The target is a histidine-containing phosphotransfer protein from Prunus, and the binder is a 92-residue minibinder.

Target sequence: MSGKELGQELKELVSSLQDQGILDEQFDQMKAVQNEQNPCFVVNLITTFLGDAENILAQLRTYLSAEDPDEVNYHQVATLALTLKGSSSSVGGCRMALACSQLRDVSDVNDHEGCIIVLDLVNQQFLILRENLNHIVQMELAIHEKEVKRRNM

Starting binder: SNAVYREPTALLLAFVRKRFPDNPRLQEQARRLEEAVDSPDDNLGEEIERELDELLGLLEPPAEDDAAGFRPLIQRFIEREKEKARRERERQ

Modelled complex:
Amino acid sequence: MSGKELGQELKELVSSLQDQGILDEQFDQMKAVQNEQNPCFVVNLITTFLGDAENILAQLRTYLSAEDPDEVNYHQVATLALTLKGSSSSVGGCRMALACSQLRDVSDVNDHEGCIIVLDLVNQQFLILRENLNHIVQMELAIHEKEVKRRNM
Amino acid sequence: SNAVYREPTALLLAFVRKRFPDNPRLQEQARRLEEAVDSPDDNLGEEIERELDELLGLLEPPAEDDAAGFRPLIQRFIEREKEKARRERERQ
């Protein structure tokens, strides 16, 4: 498949994800940072985001797993939720960002049961976002490889 | 090398320029960060990290909630770029 055909396929994938509400227009603004001076930016940012998000989610699960709900540090849960909301927004993950906002809201009122329920929603949105972002990464890598080969000809 | 900071800072710089075009303090801090990153002097790592920390400090909650994720994301991104650079040097 040519680099031009892959580029069109990627645009169609992104447009489909935006129609489903999995990504918003911030993805396009993030992608616009990529240029000849920053040729792997999208891959590098997405890969960094996924690792950071997995780390934050692991921390959230640890805090909310405390045997005594009264010992949960809800301020830290809210801080992590806000952090994850911001990073999700930066890659265009609007549904995940909304779920993170909901987690912040329930943690702000020390609602332990609400935090458990909403953290599960955040995780579900992350799995959907991760799968689709990984697909985008693979297409970006394939496009980059063909562009490097074309320029070396 | 300053190159390890170029991509990690690029999204933050774009965010500040788009979101706060009329804020002179933020625009000046963004300009100083970009100038350090783009400098022909390739040994400005400490200055770049100082300017980045200052810009993030102006943005982080409670000042701007939408900026909450930038510090850990950018720090992770810088770490990955530094590791790539170390591996490339060792490969040669």

The site is mostly helical. It includes the target's nonpolar Phe41, Leu45, Phe49 and Leu82, polar Asn44 and Thr48, and charged Asp52, Lys85 and Arg104. All structures and binding outcomes here are computed, not measured. Each round mutates the template, the best binder so far, and only a predicted improvement replaces it.

Round 1. Binder Arg80 touches target Thr47 and hydrogen-bonds to Thr48, while binder Glu81 grazes target Asn44. Is R80P+E81M predicted to bind less well than the template?

Result: Yes, less well. The binder shifts, Pro80 meets target Asn38, and binder Glu7 loses its contacts. Proline may distort helix 4, though neither mutation is tested alone.

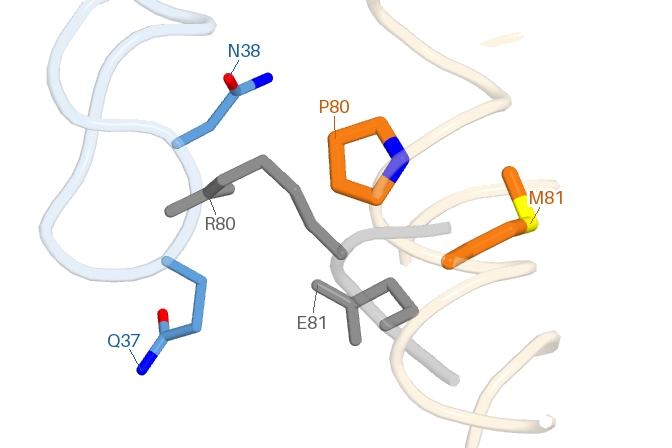
R80P+E81M near target Gln37 and Asn38, with old side chains overlaid in gray, new ones orange and target residues blue. In every panel, a dashed line is a polar contact in that particular model; the discussion ignores those that don't recur across predictions.

Round 2. Binder Arg76 rests on target Thr48, and binder Arg19 has no lasting contact. Should we worry that R19K+R76I might wreck binding?

Result: No, predicted binding improves, and this becomes the template. Binder Lys19 stays out of contact, while Ile76 touches target Thr48 and Asp52. Its compact branched side chain may fit better, but its contribution is not isolated.

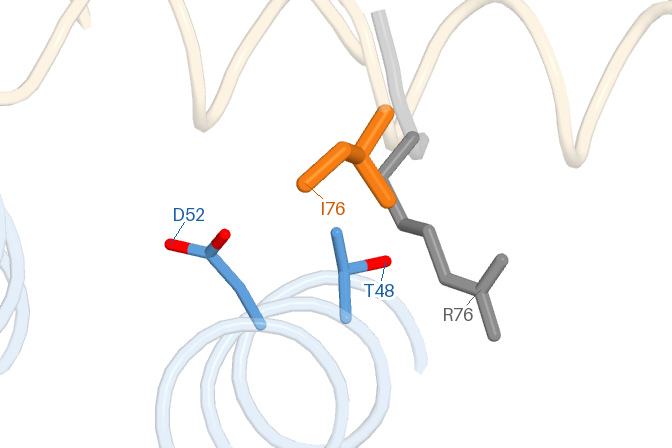
R76I beside target Thr48 and Asp52.

Round 3. Binder Phe77 lies against target Asn44, Leu45 and Thr48, and binder Lys84 brushes that asparagine. Does binding get worse or better with F77L+K84A?

Result: Far worse, by prediction. No reliable bound arrangement emerges. Leucine may be a poor substitute for the broad ring, although two residues change together.

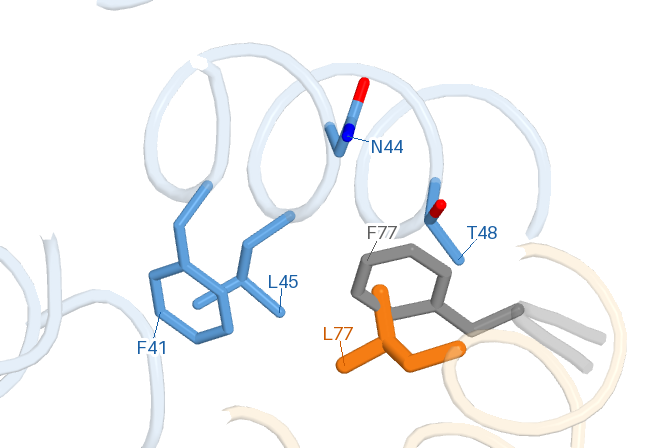
F77L with target Phe41, Asn44, Leu45 and Thr48.

Round 4. Binder Pro72 grazes target Thr83, and binder Leu73 sits against target Leu45, Thr48 and Phe49. Is P72R+L73M a better, worse or equivalent binder?

Result: A far worse predicted binder. Arg72 forms a salt bridge with target Asp52, and Met73 trades target Thr48 for Ser87. Other contacts both come and go, leaving the large drop unexplained.

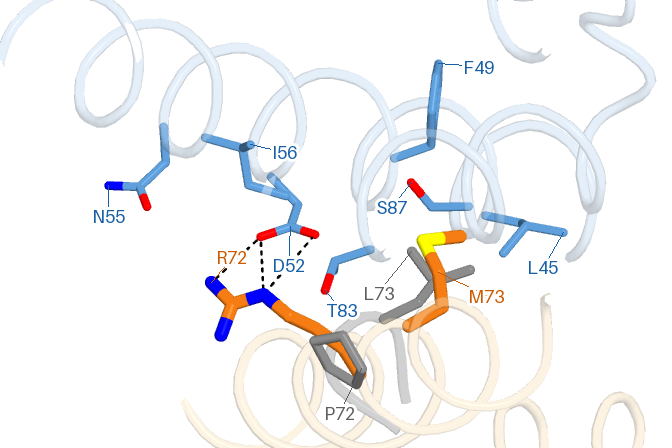
P72R+L73M among target Leu45, Phe49, Asp52, Thr83 and Ser87.

Round 5. F77Q removes the binder's ring from target Asn44, Leu45 and Thr48. Might this variant bind more poorly?

Result: Yes, much poorer binding is expected, and the binder cannot be placed with confidence. This template may depend on nonpolar packing that glutamine's amide cannot supply.

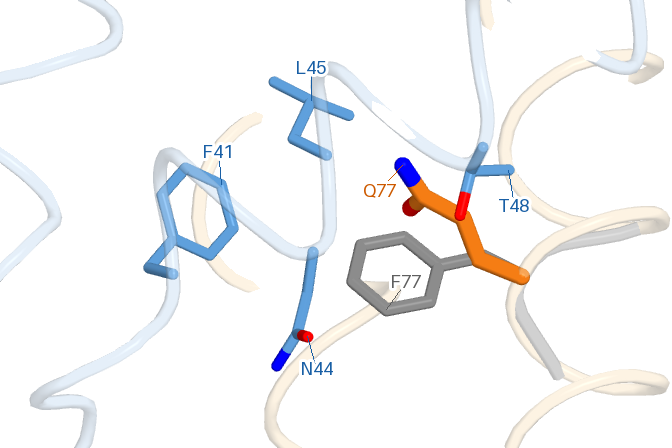
F77Q laid onto the template's pose, near target Phe41, Asn44, Leu45 and Thr48.

Round 6. Binder Pro62, in helix 3, makes no stable target contact. Is P62V predicted to bind less well than the template?

Result: No, better, and it is carried forward. Val62 also stays off the target, but binder Glu64 gains target Leu82 and a salt bridge to Arg104, and binder Asp65 settles against target Lys85. Removing proline's backbone constraint may let these neighbours approach.

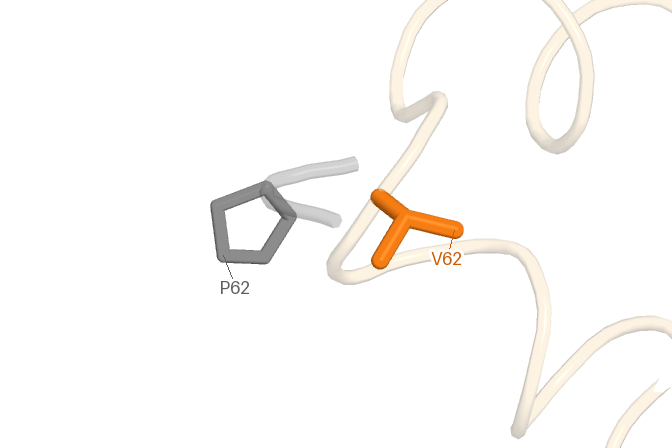
P62V, with the old binder overlaid and no target residue near enough to draw.

Round 7. Binder Glu7, in helix 1, touches target Asn38 and Phe41 and hydrogen-bonds to Asn44. Is E7K cause for concern?

Result: Yes, binding is predicted to worsen sharply, with no dependable placement. Lysine reverses the charge and cannot accept a hydrogen bond, which probably breaks the link to target Asn44.

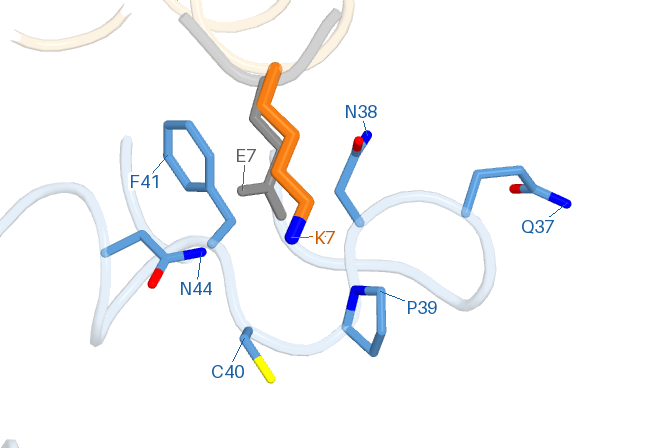
E7K laid onto the template's pose, near target Asn38, Phe41 and Asn44.

Round 8. Binder Leu73 contacts target Leu45, Thr48 and Phe49, while binder Phe77 covers target Phe41, Asn44, Leu45 and Thr48. Does L73M+F77Q make binding worse or better?

Result: Most likely neither, as the prediction is about level, so the template stays. Met73 adds target Ser87, while Gln77 keeps only target Thr48. Glutamine is tolerated here, unlike in round 5, perhaps through support from binder Val62 or Met73.

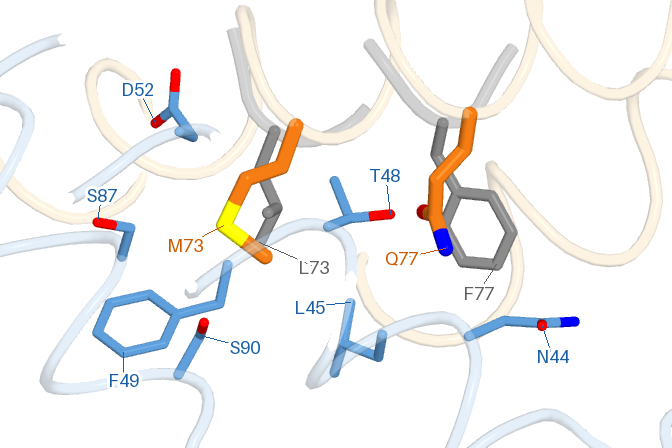
L73M+F77Q near target Leu45, Thr48, Phe49 and Ser87.

Round 9. Binder Asp65 touches target Leu82 and forms salt bridges with Lys85 and Arg104. How does D65W rate: better, worse or equivalent?

Result: Far worse in the model. Trp65 touches only target Lys85, and binder Glu64 loses its contacts too. A bulky neutral ring seems ill suited to this positive patch.

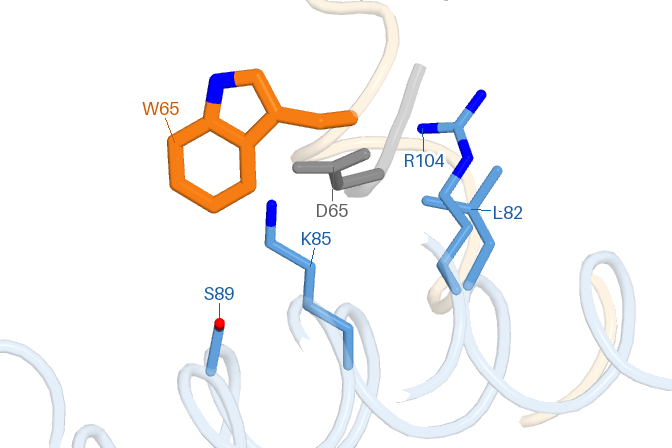
D65W beside target Leu82, Lys85 and Arg104.

Round 10. Binder Glu64 meets target Leu82 and Arg104, and binder Leu73 meets target Leu45, Thr48 and Phe49. Might E64D+L73K bind more poorly?

Result: Yes, far poorer binding is expected, and no convincing complex forms. Burying lysine among nonpolar residues is a plausible cause, as is the acid's shorter reach.

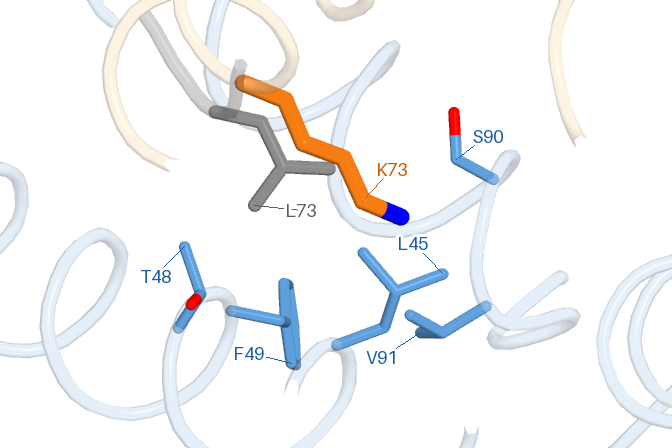
L73K among target Leu45, Thr48 and Phe49.

Round 11. Binder Glu64 pairs with target Arg104 and touches Leu82, while binder Pro72 rests on target Thr83. Is E64P+P72V predicted to bind less well?

Result: Yes, much less well. Val72 keeps target Thr83, but Pro64 has no salt bridge and only skims target Leu82. Lost charge or a constrained backbone could be responsible, though valine may contribute.

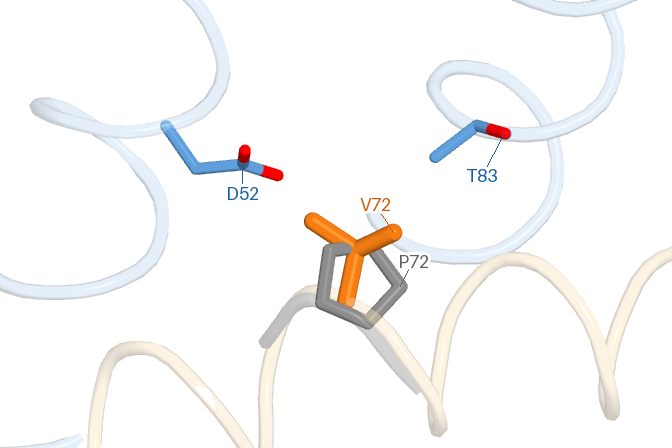
P72V beside target Asp52 and Thr83.

Round 12. Binder Phe77 spans target Phe41, Asn44, Leu45 and Thr48. Should we worry about F77L alone?

Result: Yes, predicted binding falls steeply, and the binder's placement becomes uncertain. Being nonpolar is evidently insufficient here, so leucine's branched shape may be the problem.

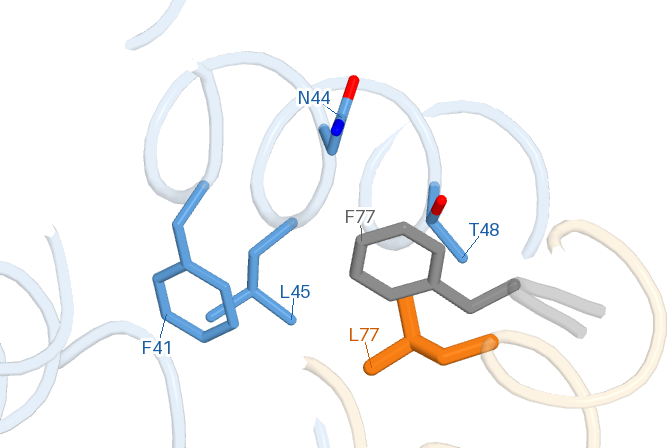
F77L near target Phe41, Asn44, Leu45 and Thr48.

Round 13. Binder Asp66 has no steady partner, while Phe77 still covers target Phe41, Asn44, Leu45 and Thr48. Does binding get worse or better with D66R+F77Q?

Result: Better, by prediction, and both mutations enter the template. Arg66 hydrogen-bonds to target Gln26 and Ser90 and touches Ser89, while Gln77 retains only target Thr48. Arginine's long reach may outweigh the lost ring contacts, but it is never tested alone.

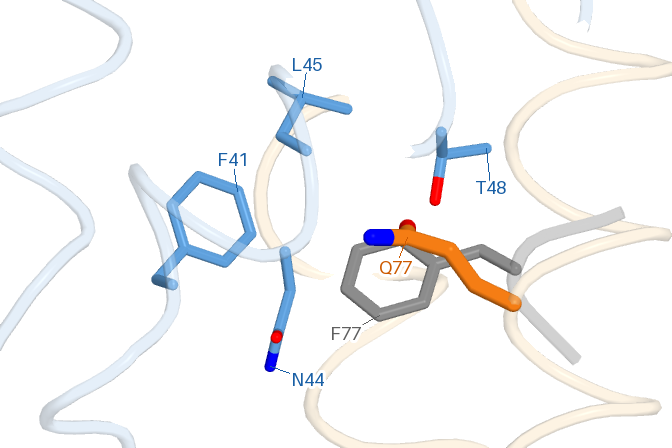
F77Q with target Phe41, Asn44, Leu45 and Thr48.

Round 14. Binder Ala14 just reaches target Val33. Is A14L better, worse or equivalent?

Result: Equivalent in the model, so it is not kept. Leu14 meets target Gln29, while binder Leu11 swaps target Met30 for Val33 and Phe41. The packing seems to rearrange without net benefit.

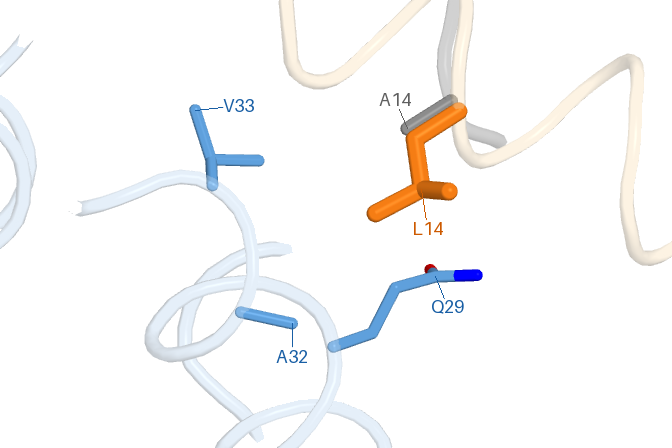
A14L near target Gln29, Ala32 and Val33.

Round 15. Binder Asp65 lies against target Leu82 and Lys85, forming a salt bridge with the latter. Might D65L bind more poorly?

Result: Yes, much poorer binding is expected. Leu65 touches both residues but cannot make the salt bridge. Together with D65W, this suggests that the negative charge matters.

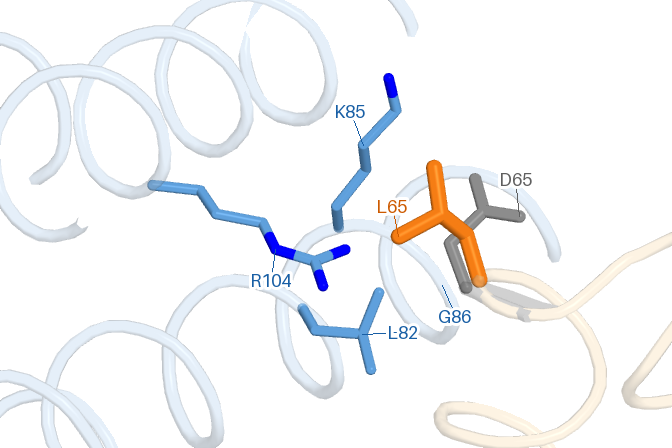
D65L beside target Leu82, Lys85 and Arg104.

Round 16. Binder Leu11 leans on target Met30. Is L11I predicted to bind less well than the template?

Result: No, about as well, and the template stands. Ile11 keeps target Met30 and adds Phe41 and Leu45. Extra contacts need not mean stronger predicted binding, and either nonpolar shape seems adequate.

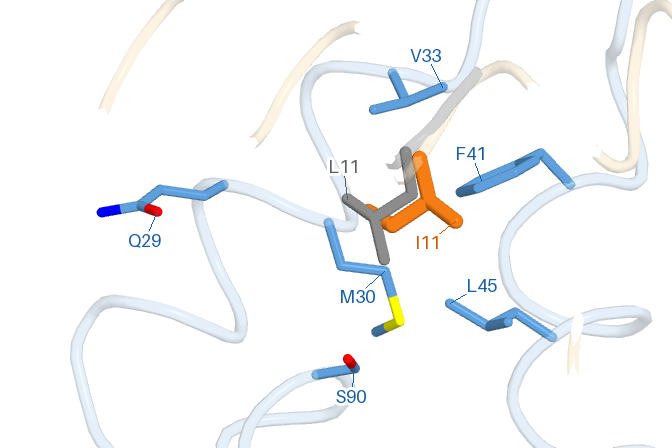
L11I among target Met30, Phe41 and Leu45.

Round 17. Binder Gly69 skims target Thr83, Gly86 and Ser87, and binder Arg80 hydrogen-bonds to target Thr48. Should we fear that G69L+R80N harms binding?

Result: Yes, binding is predicted to worsen greatly. The binder docks differently, with Leu69 on target Phe41, Asn44, Leu45 and Thr48, and Asn80 hydrogen-bonded to target Gln29. Leucine may not fit glycine's space, and asparagine may be too short for the original bond.

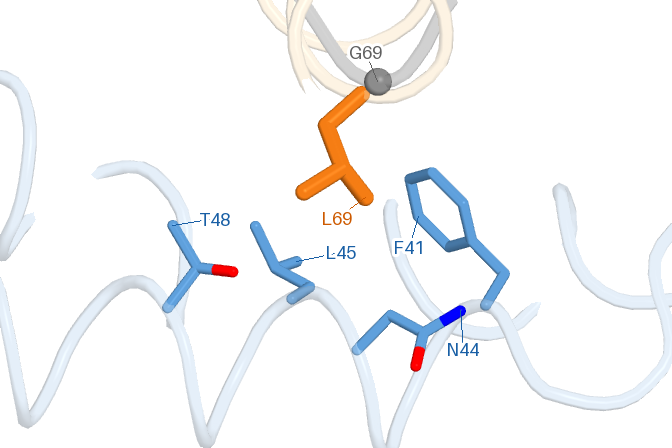
G69L near target Phe41, Asn44, Leu45 and Thr48, with the old binder laid onto the new pose.

Round 18. Binder Glu7 engages target Asn38, Phe41 and Asn44, and binder Glu64 engages target Leu82 and Arg104. Does E7Q+E64L make binding worse or better?

Result: Worse, according to the prediction. Gln7 preserves its contacts, including the hydrogen bond. Leu64 keeps target Leu82 but loses the salt bridge, and binder Arg66 loses its bond to target Gln26. These polar losses may explain the decline, though the mutations are not separated.

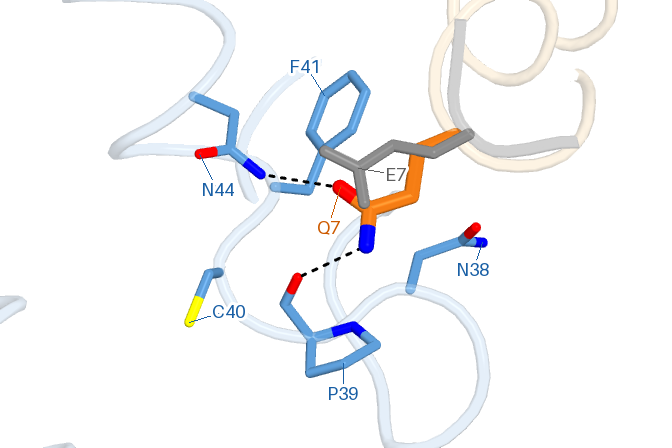
E7Q beside target Asn38, Phe41 and Asn44.

The best design is the round 13 template, carrying R19K+P62V+D66R+R76I+F77Q. It is predicted to bind far better than the start, with a confidently modelled interface.

Final binder: SNAVYREPTALLLAFVRKKFPDNPRLQEQARRLEEAVDSPDDNLGEEIERELDELLGLLEPVAEDRAAGFRPLIQIQIEREKEKARRERERQ

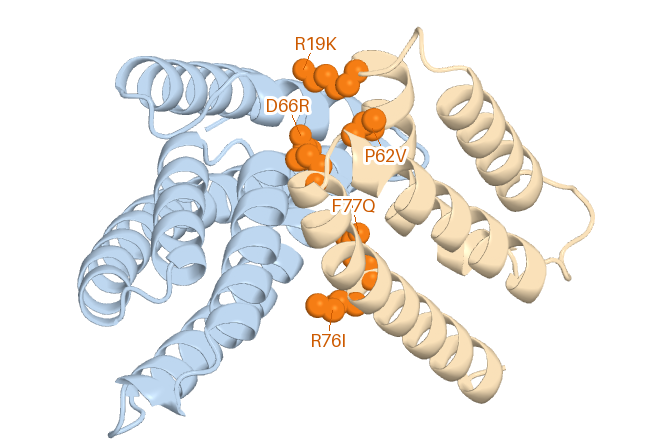
The final complex, with the target pale blue, the binder pale orange and side chains that differ from the start as orange spheres.

The predictions favor a binder whose helix 4 carries most of the interface. They prefer acids at binder positions 64 and 65, facing target Arg104 and Lys85, and a nonpolar residue at 73, against target Phe49. Binder Arg66, reaching target Gln26 and Ser90, and binder Ile76, on target Thr48 and Asp52, each belong to a favored pair of mutations. Binder Val62 appears to help indirectly. Binder Gly69, Pro72 and Arg80 seem worth keeping, although each is changed only alongside another residue.

On helix 1, the models favor a hydrogen-bond acceptor at position 7 for target Asn44, and accept leucine or isoleucine at 11. Binder position 77 depends on context: phenylalanine serves, glutamine is tolerated only with other changes, and leucine fares badly. The predictions argue against lysine at 7 and nonpolar replacements at 65 and, less certainly, against lysine at 73, bulk at 69 and proline at 64 or 80.